The starting design was a 69-residue helical minibinder that lay against a mostly helical face of its target, a DUF86 domain-containing protein from Alphaproteobacteria.

Target sequence: MPPEKDERAALVDMLEFVHEIRSFVQGRSRQDLDTDRALLRALERMLELVGECARRVSEGTRRAYPSIPWRAMIGMRNIIAHEYGRVDLDLVWRTAQREMPPVAEALELVVASLTPPQ

Starting design: MYEPLSREEIDRFLDVVFEMFGDEARIFVEYYRKLGREDPEAFNERLEDFFDDFATKDELDEVFRRMRE

The two are predicted to dock like this:
Amino acid sequence: MPPEKDERAALVDMLEFVHEIRSFVQGRSRQDLDTDRALLRALERMLELVGECARRVSEGTRRAYPSIPWRAMIGMRNIIAHEYGRVDLDLVWRTAQREMPPVAEALELVVASLTPPQ
Amino acid sequence: MYEPLSREEIDRFLDVVFEMFGDEARIFVEYYRKLGREDPEAFNERLEDFFDDFATKDELDEVFRRMRE
Repeated sequence: MPPEKDERAALVDMLEFVHEIRSFVQGRSRQDLDTDRALLRALERMLELVGECARRVSEGTRRAYPSIPWRAMIGMRNIIAHEYGRVDLDLVWRTAQREMPPVAEALELVVASLTPPQ
Repeated sequence: MYEPLSREEIDRFLDVVFEMFGDEARIFVEYYRKLGREDPEAFNERLEDFFDDFATKDELDEVFRRMRE
């Protein structure tokens, strides 16, 4: 599979974005999205970037780590990219707060397994 | 290009998507079910774009095959 170096960069970036999402929601609540536009746009952008990274991960790697919800993250990116100012705030919050922590934990293991060659 | 789906067909389509892809489709199914109920024309306009990177053409064809069984 020739695109492994692009995939490695995507996985590393993906993990970084997931960690940033967790940082942005730390100590916050769903109601903050109603009033803090900077938080909302940061979460939307990070979720979009996570999904863009997931698109670049090979099918072989996705099958090797099925606990990571690859299609869900790609789907979230597609939703965000095609919504013109009409973002479902409950969806954004649930994805960021509920779904991203286990993704971060799983990605740490994936990245650790793929890091040695530079 | 697929023929436009009615509101009822959209619900069936999304049920099949969830059946085929499981929890990975949960976010999609939640979003697109609301869109299909509120604005089925918009759902139908986004259908192929939605699946472009989410699912292969063969997987999408299989969804349509199952929904019509």

Binder residues Phe21, Glu24, Phe54 and Glu59 gathered around the target's Arg71. The binder's second helix rested on target Ile79 and Leu91, while its third helix and the following loop met target Asn78, His82 and Arg55. All structures and binding effects here are model predictions, and experiments might show otherwise.

## Trial 1: Y31W

The predicted verdict on Y31W was neutral, and the starting design stayed. In the binder's second helix, Tyr31 had lain against target Ile79, Glu83 and Leu91, hydrogen-bonding to Glu83. The tryptophan variant could not be placed reliably, so how it accommodated the larger ring remained unclear.

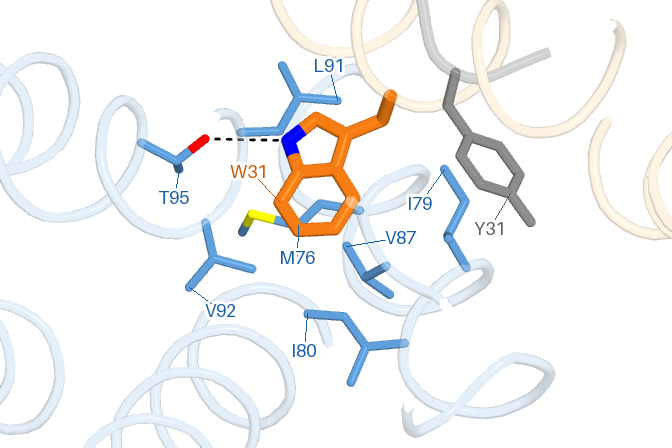
Y31W near target Ile79, Val87 and Leu91, with the old side chain gray, the new one orange and target residues blue. Throughout, dashed lines are the polar contacts of just the one model drawn; the text follows the consensus of the predictions, so the two can differ.

## Trial 2: E24R

E24R was expected to weaken the complex and was set aside. Binder Glu24 had touched target Pro69, hydrogen-bonded to the backbone of Trp70 and formed a salt bridge with Arg71. The variant's position was uncertain, but reversing the charge probably turned attraction to that arginine into repulsion.

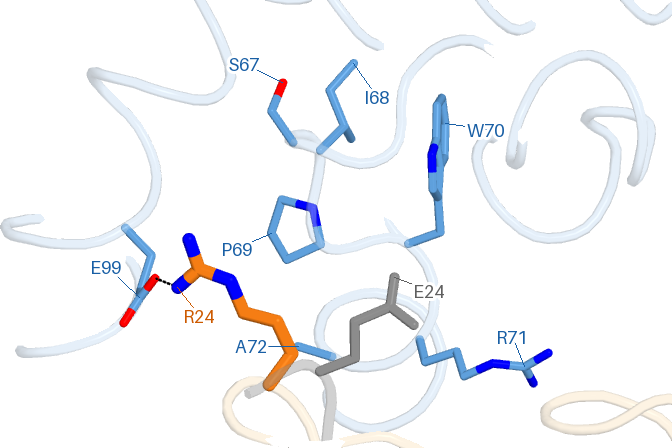
E24R beside target Pro69, Trp70 and Arg71.

## Trial 3: F50A

With F50A, the binder was predicted to bind more tightly, and this became the best design so far. Position 50, in the third helix, kept its backbone hydrogen bond to target Asn78, and binder Asp52 gained one to the same residue. The ring had made no steady target contact, and removing it may have let the neighboring backbone settle.

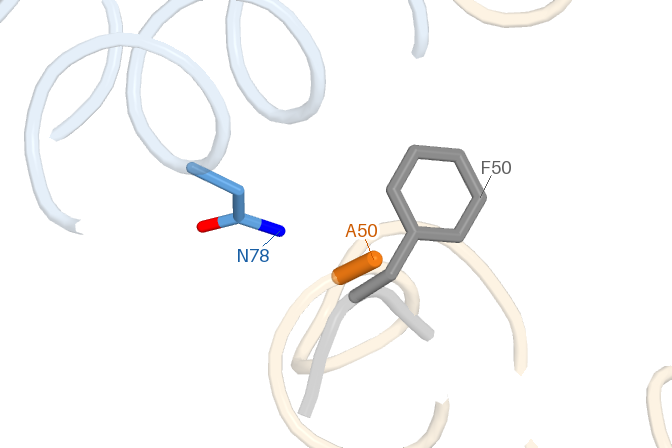
F50A beside target Asn78.

## Trial 4: D49N

The computed effect of D49N on binding was detrimental, and the swap was dropped. Aspartate and asparagine both rested against target His82 from the binder's third helix. Since they are nearly alike in shape, the negative charge may have mattered, although the contacts did not show how.

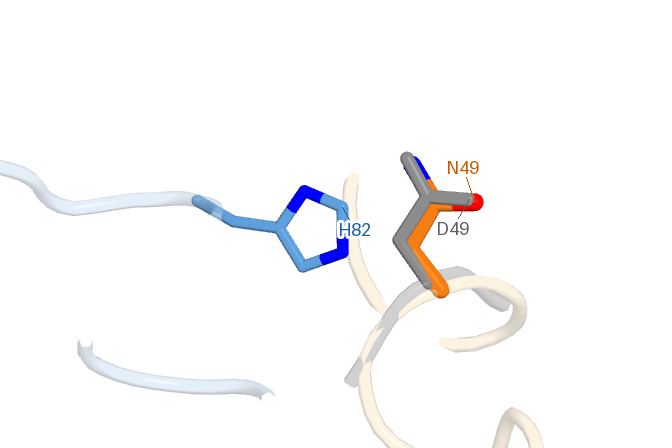
D49N beside target His82.

## Trial 5: F28Y

For F28Y, the predicted verdict was strongly detrimental. Phe28, in the binder's second helix, had lain over target Gly75, where the lack of a side chain allows close approach to the backbone. No dependable arrangement emerged for tyrosine, whose added hydroxyl perhaps found no room.

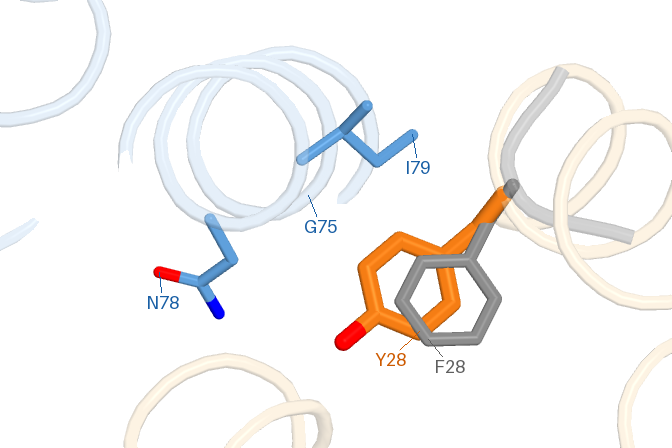
F28Y near target Gly75, Asn78 and Ile79.

## Trial 6: I27Y

I27Y was expected to leave the complex about as stable as before and was not kept. Like isoleucine, tyrosine met target Leu91 and Glu99 from the second helix. It added a hydrogen bond to Glu99, and binder Arg46 gained contact with target Glu83. The new bond may only have repaid the cost of displacing water.

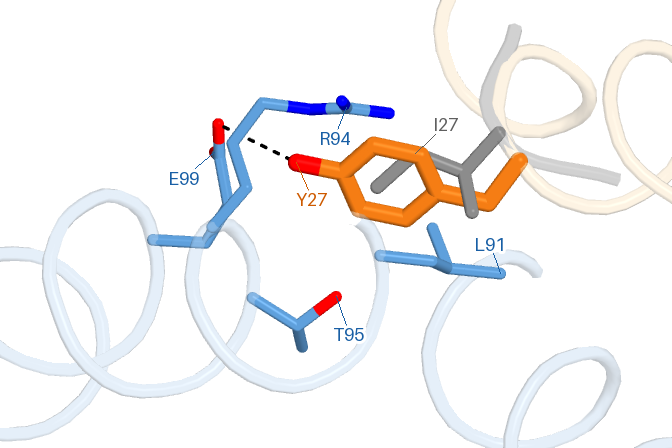
I27Y near target Leu91, Arg94, Thr95 and Glu99.

## Trial 7: Y31R

Once Y31R was introduced, the binder was predicted to bind far more loosely. Binder Tyr31 had covered target Ile79, Glu83 and Leu91, whereas the arginine variant had no trustworthy placement. Despite the nearby glutamate, a charged group probably suited the two hydrocarbon side chains poorly.

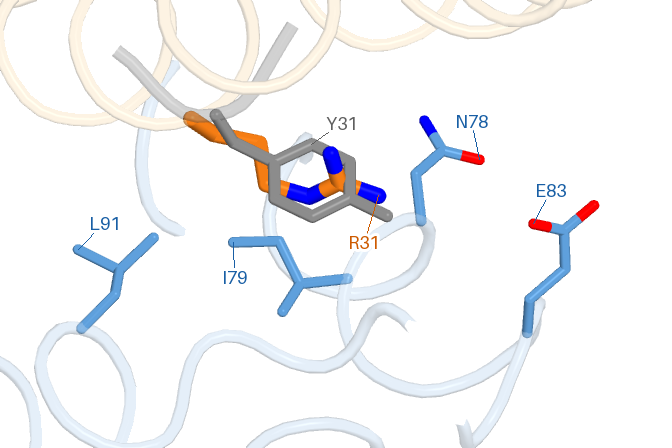
Y31R near target Ile79, Glu83 and Leu91.

## Trial 8: D53G

The modelled effect of D53G on binding was favorable, and it joined F50A in the best design so far. Asp53, in the binder's loop, had formed a salt bridge with target Arg55. Glycine only grazed target Arg55, Arg62 and Ile74, but binder Asp52 took over the bridge. Glycine's backbone freedom may have let the loop present this neighboring carboxylate with less strain.

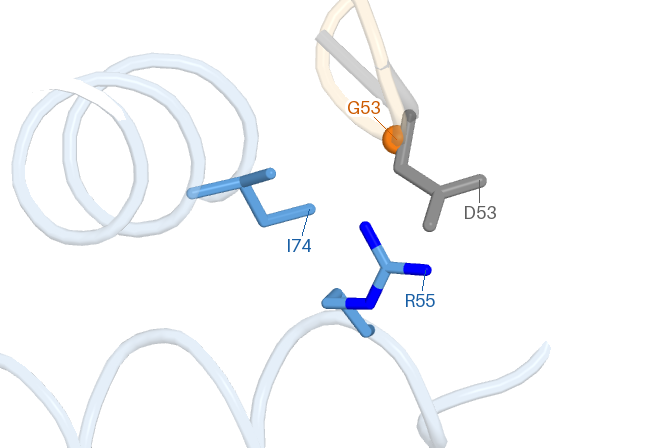
D53G near target Arg55 and Ile74.

## Trial 9: A42L

A42L was judged inconsequential for predicted binding, and alanine stayed. Neither side chain made lasting contact with the target from this third-helix position, so the extra hydrophobic surface apparently had no partner across the interface.

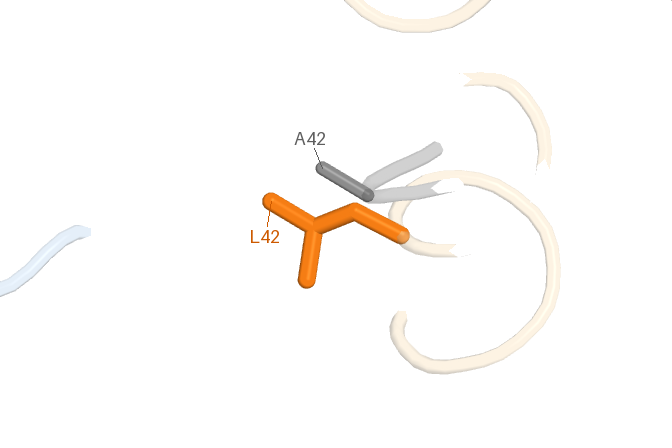
A42L, with no target residue close enough to be drawn.

## Trial 10: Y31I

Y31I was expected to strengthen the complex and was carried forward. Binder Tyr31 had contacted target Ile79 and hydrogen-bonded to Glu83; isoleucine kept Ile79 and reached target Arg86. Binder Leu35 also met Arg86, binder Glu24 met target Ala72, and binder Tyr32 shifted from target Ile79 to Glu83.

Two interactions lapsed: the salt bridge from binder Glu30 to target Arg94, and the contact of binder Arg46 with target His82. A compact hydrophobic residue seemed to let the second helix reseat well enough to outweigh these losses.

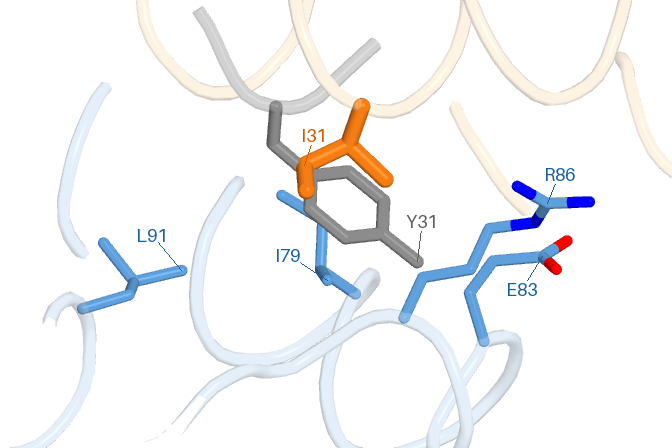
Y31I among target Ile79, Glu83, Arg86 and Leu91.

## Trial 11: Y32N

With Y32N in place, the binder's modelled hold on the target was much looser. Binder Tyr32 had leaned on target Glu83, and the variant could not be positioned with confidence. The short, polar asparagine probably could not replace the ring's reach and broad surface.

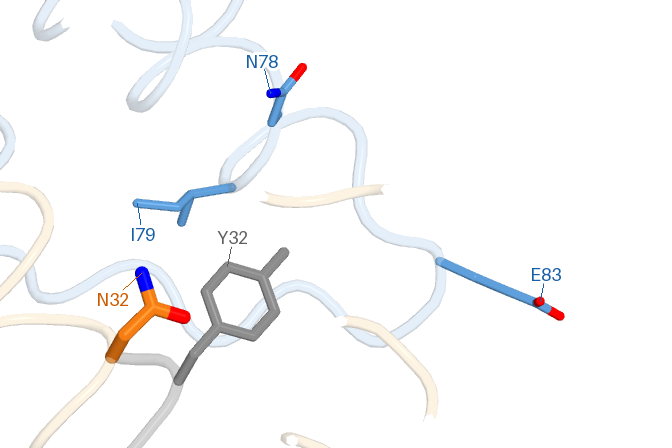
Y32N near target Asn78, Ile79 and Glu83.

## Trial 12: D52F

The predicted effect of D52F on binding was severely detrimental. Binder Asp52 had tied the loop to target Arg55 by a salt bridge and to Asn78 by a backbone hydrogen bond. The new contacts were uncertain, but phenylalanine could not supply the charge, a loss perhaps sharpened by the earlier removal of binder Asp53.

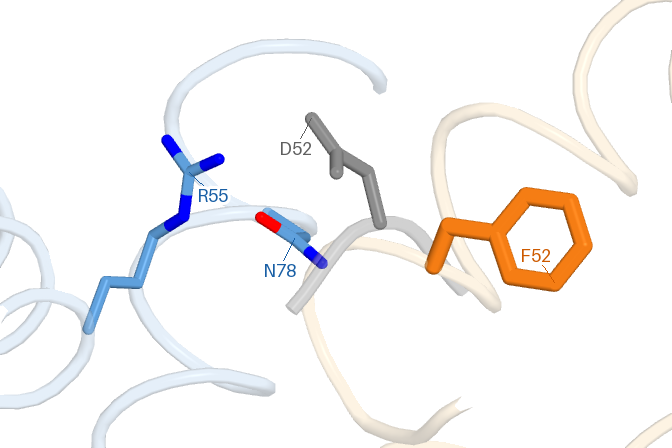
D52F laid onto the earlier design's pose, near target Arg55 and Asn78.

## Trial 13: I31E

The computed verdict on I31E was strongly unfavorable. Binder Ile31 had nestled against target Ile79 and Arg86. Glutamate touched target Ile79 and Leu91 and brought its charge close to Asp88, while binder Leu35 lost contact with target Arg86. Repulsion between the acids, together with a carboxylate's poor fit to a nonpolar patch, likely explained the result.

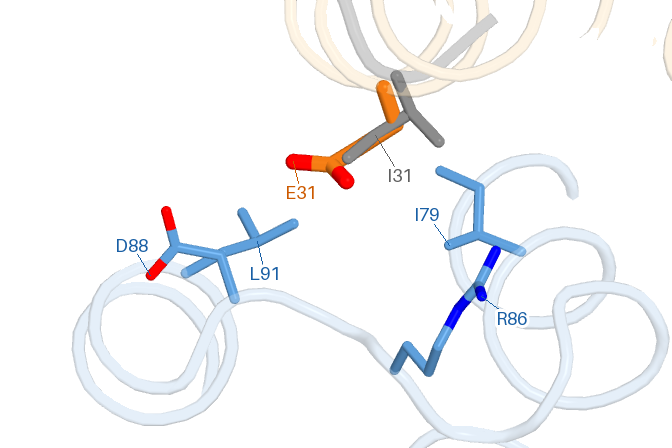
I31E among target Ile79, Arg86, Asp88 and Leu91.

## Trial 14: E38Q

E38Q was expected to weaken the complex, so glutamate stayed. The salt bridge from Glu38, in the binder's second helix, to target Arg86 became a hydrogen bond, and binder Arg46 now lay near that same arginine. The acid may have both attracted the target and eased repulsion between the positive charges.

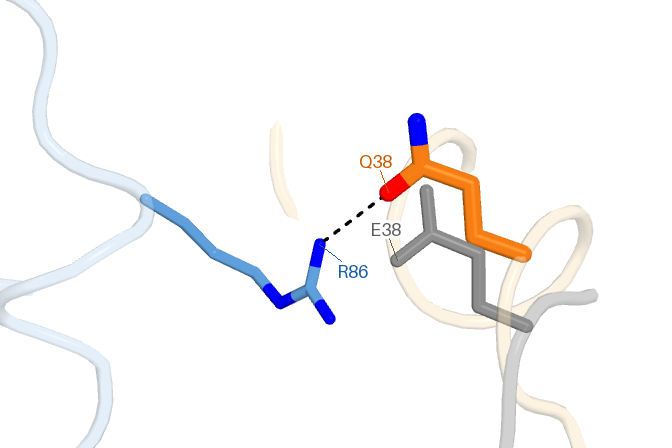
E38Q beside target Arg86.

## Trial 15: F28T

Once F28T was made, the binder was predicted to bind more tightly, and the swap entered the best design so far. Binder Phe28 had pressed on target Gly75, whereas threonine only brushed Gly75 and Ile79. Lighter contact did not itself explain the gain, but alongside the large loss with tyrosine it suggested a crowded site.

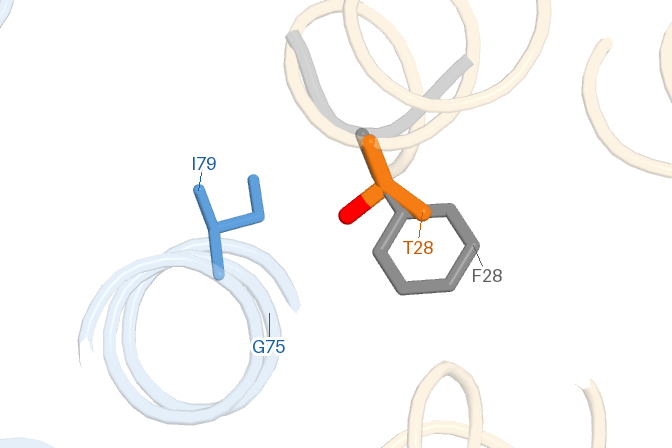
F28T near target Gly75 and Ile79.

## Trial 16: F54M

The computed effect of F54M on binding was neutral, and phenylalanine was retained. In the binder's loop, methionine preserved the backbone hydrogen bond to target Arg71 and the packing against Arg71 and Gly75. It also reached target Ile74, and binder Asp49 gained a backbone hydrogen bond to target Asn78, without evident benefit. Either sizable nonpolar side chain seemed adequate.

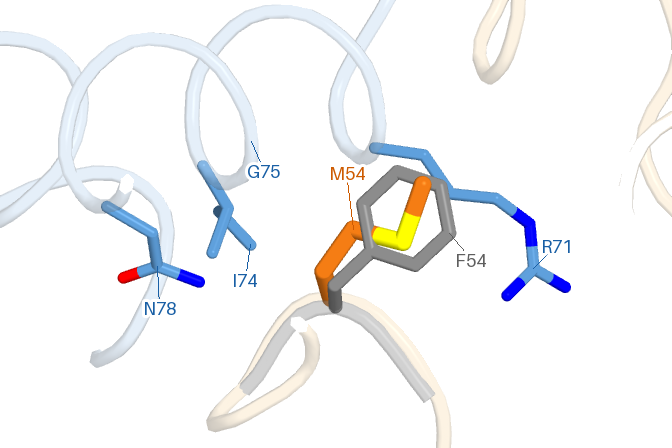
F54M near target Arg71, Ile74, Gly75 and Asn78.

## Trial 17: R46I

R46I was judged detrimental to predicted binding and was left out. Arg46, in the binder's third helix, had formed a salt bridge with target Glu83, while isoleucine found no stable partner. Binder Ile31 and Leu35 also parted from target Arg86, and binder Tyr32 from Glu83, suggesting that the bridge had helped seat the neighboring helix.

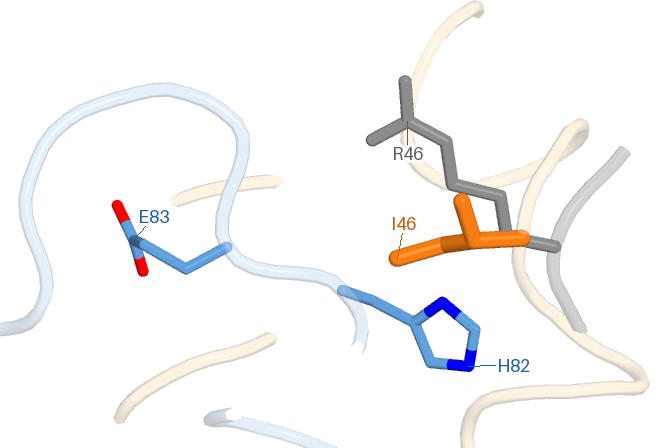
R46I near target His82 and Glu83.

## Trial 18: A50Q

A50Q was expected to weaken the complex, and alanine stayed. Glutamine kept the backbone hydrogen bond to target Asn78 and added packing against it. Binder Arg46 gained packing with target Glu83, and binder Asp52 a backbone hydrogen bond to target Arg55. These additions did not explain the loss, although alanine's advantage over both glutamine and phenylalanine pointed to a preference for small size.

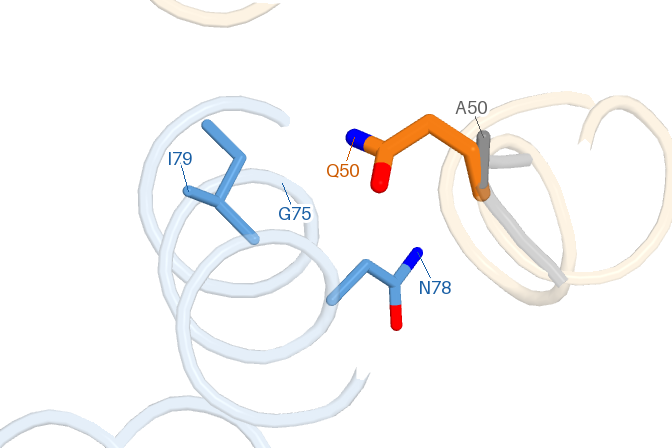
A50Q near target Gly75, Asn78 and Ile79.

## The final design and the target's preferences

The best design overall carried F28T, Y31I, F50A and D53G. It ranked far above the start in predicted binding, and its interface was modelled with confidence.

Final design: MYEPLSREEIDRFLDVVFEMFGDEARITVEIYRKLGREDPEAFNERLEDAFDGFATKDELDEVFRRMRE

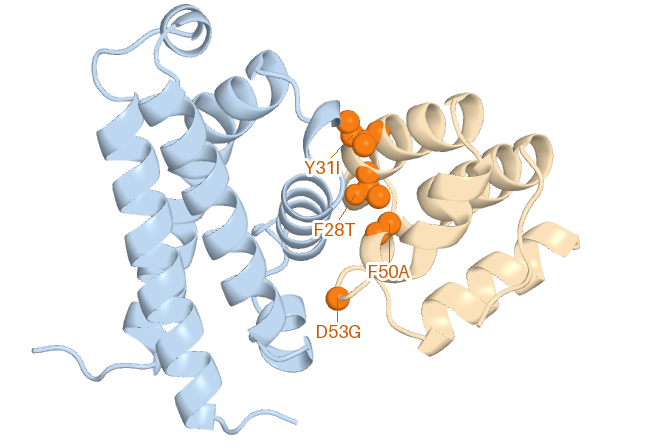
The whole final complex, with the target pale blue, the binder pale orange and the side chains that differ from the start as orange spheres.

The predictions favored a binder that matched the target's charges: Asp52 for target Arg55, Glu38 for target Arg86, and Arg46 for target Glu83. Acids also fared better than the alternatives tried at binder position 24, beside target Arg71, and position 49, beside target His82. Binder Phe21, Phe54 and Glu59 completed the setting for Arg71. Of these only Phe54 was varied, and methionine served about as well.

Near target Ile79, the predictions favored a hydrophobic residue at binder position 31, with isoleucine ahead of the aromatics and either charge very costly. Next to it, binder Tyr32 was far preferable to asparagine, while position 27 accepted isoleucine or tyrosine against target Leu91.

Small side chains were preferred at three binder positions: threonine at 28 over target Gly75, alanine at 50 beside target Asn78, and glycine at 53, with Asp52 available to take up the salt bridge. The changes to avoid, by these predictions, were bulk at 28 or 50, charge at 31, loss of the ring at 32, and removal of a paired charge with no neighbor to replace it.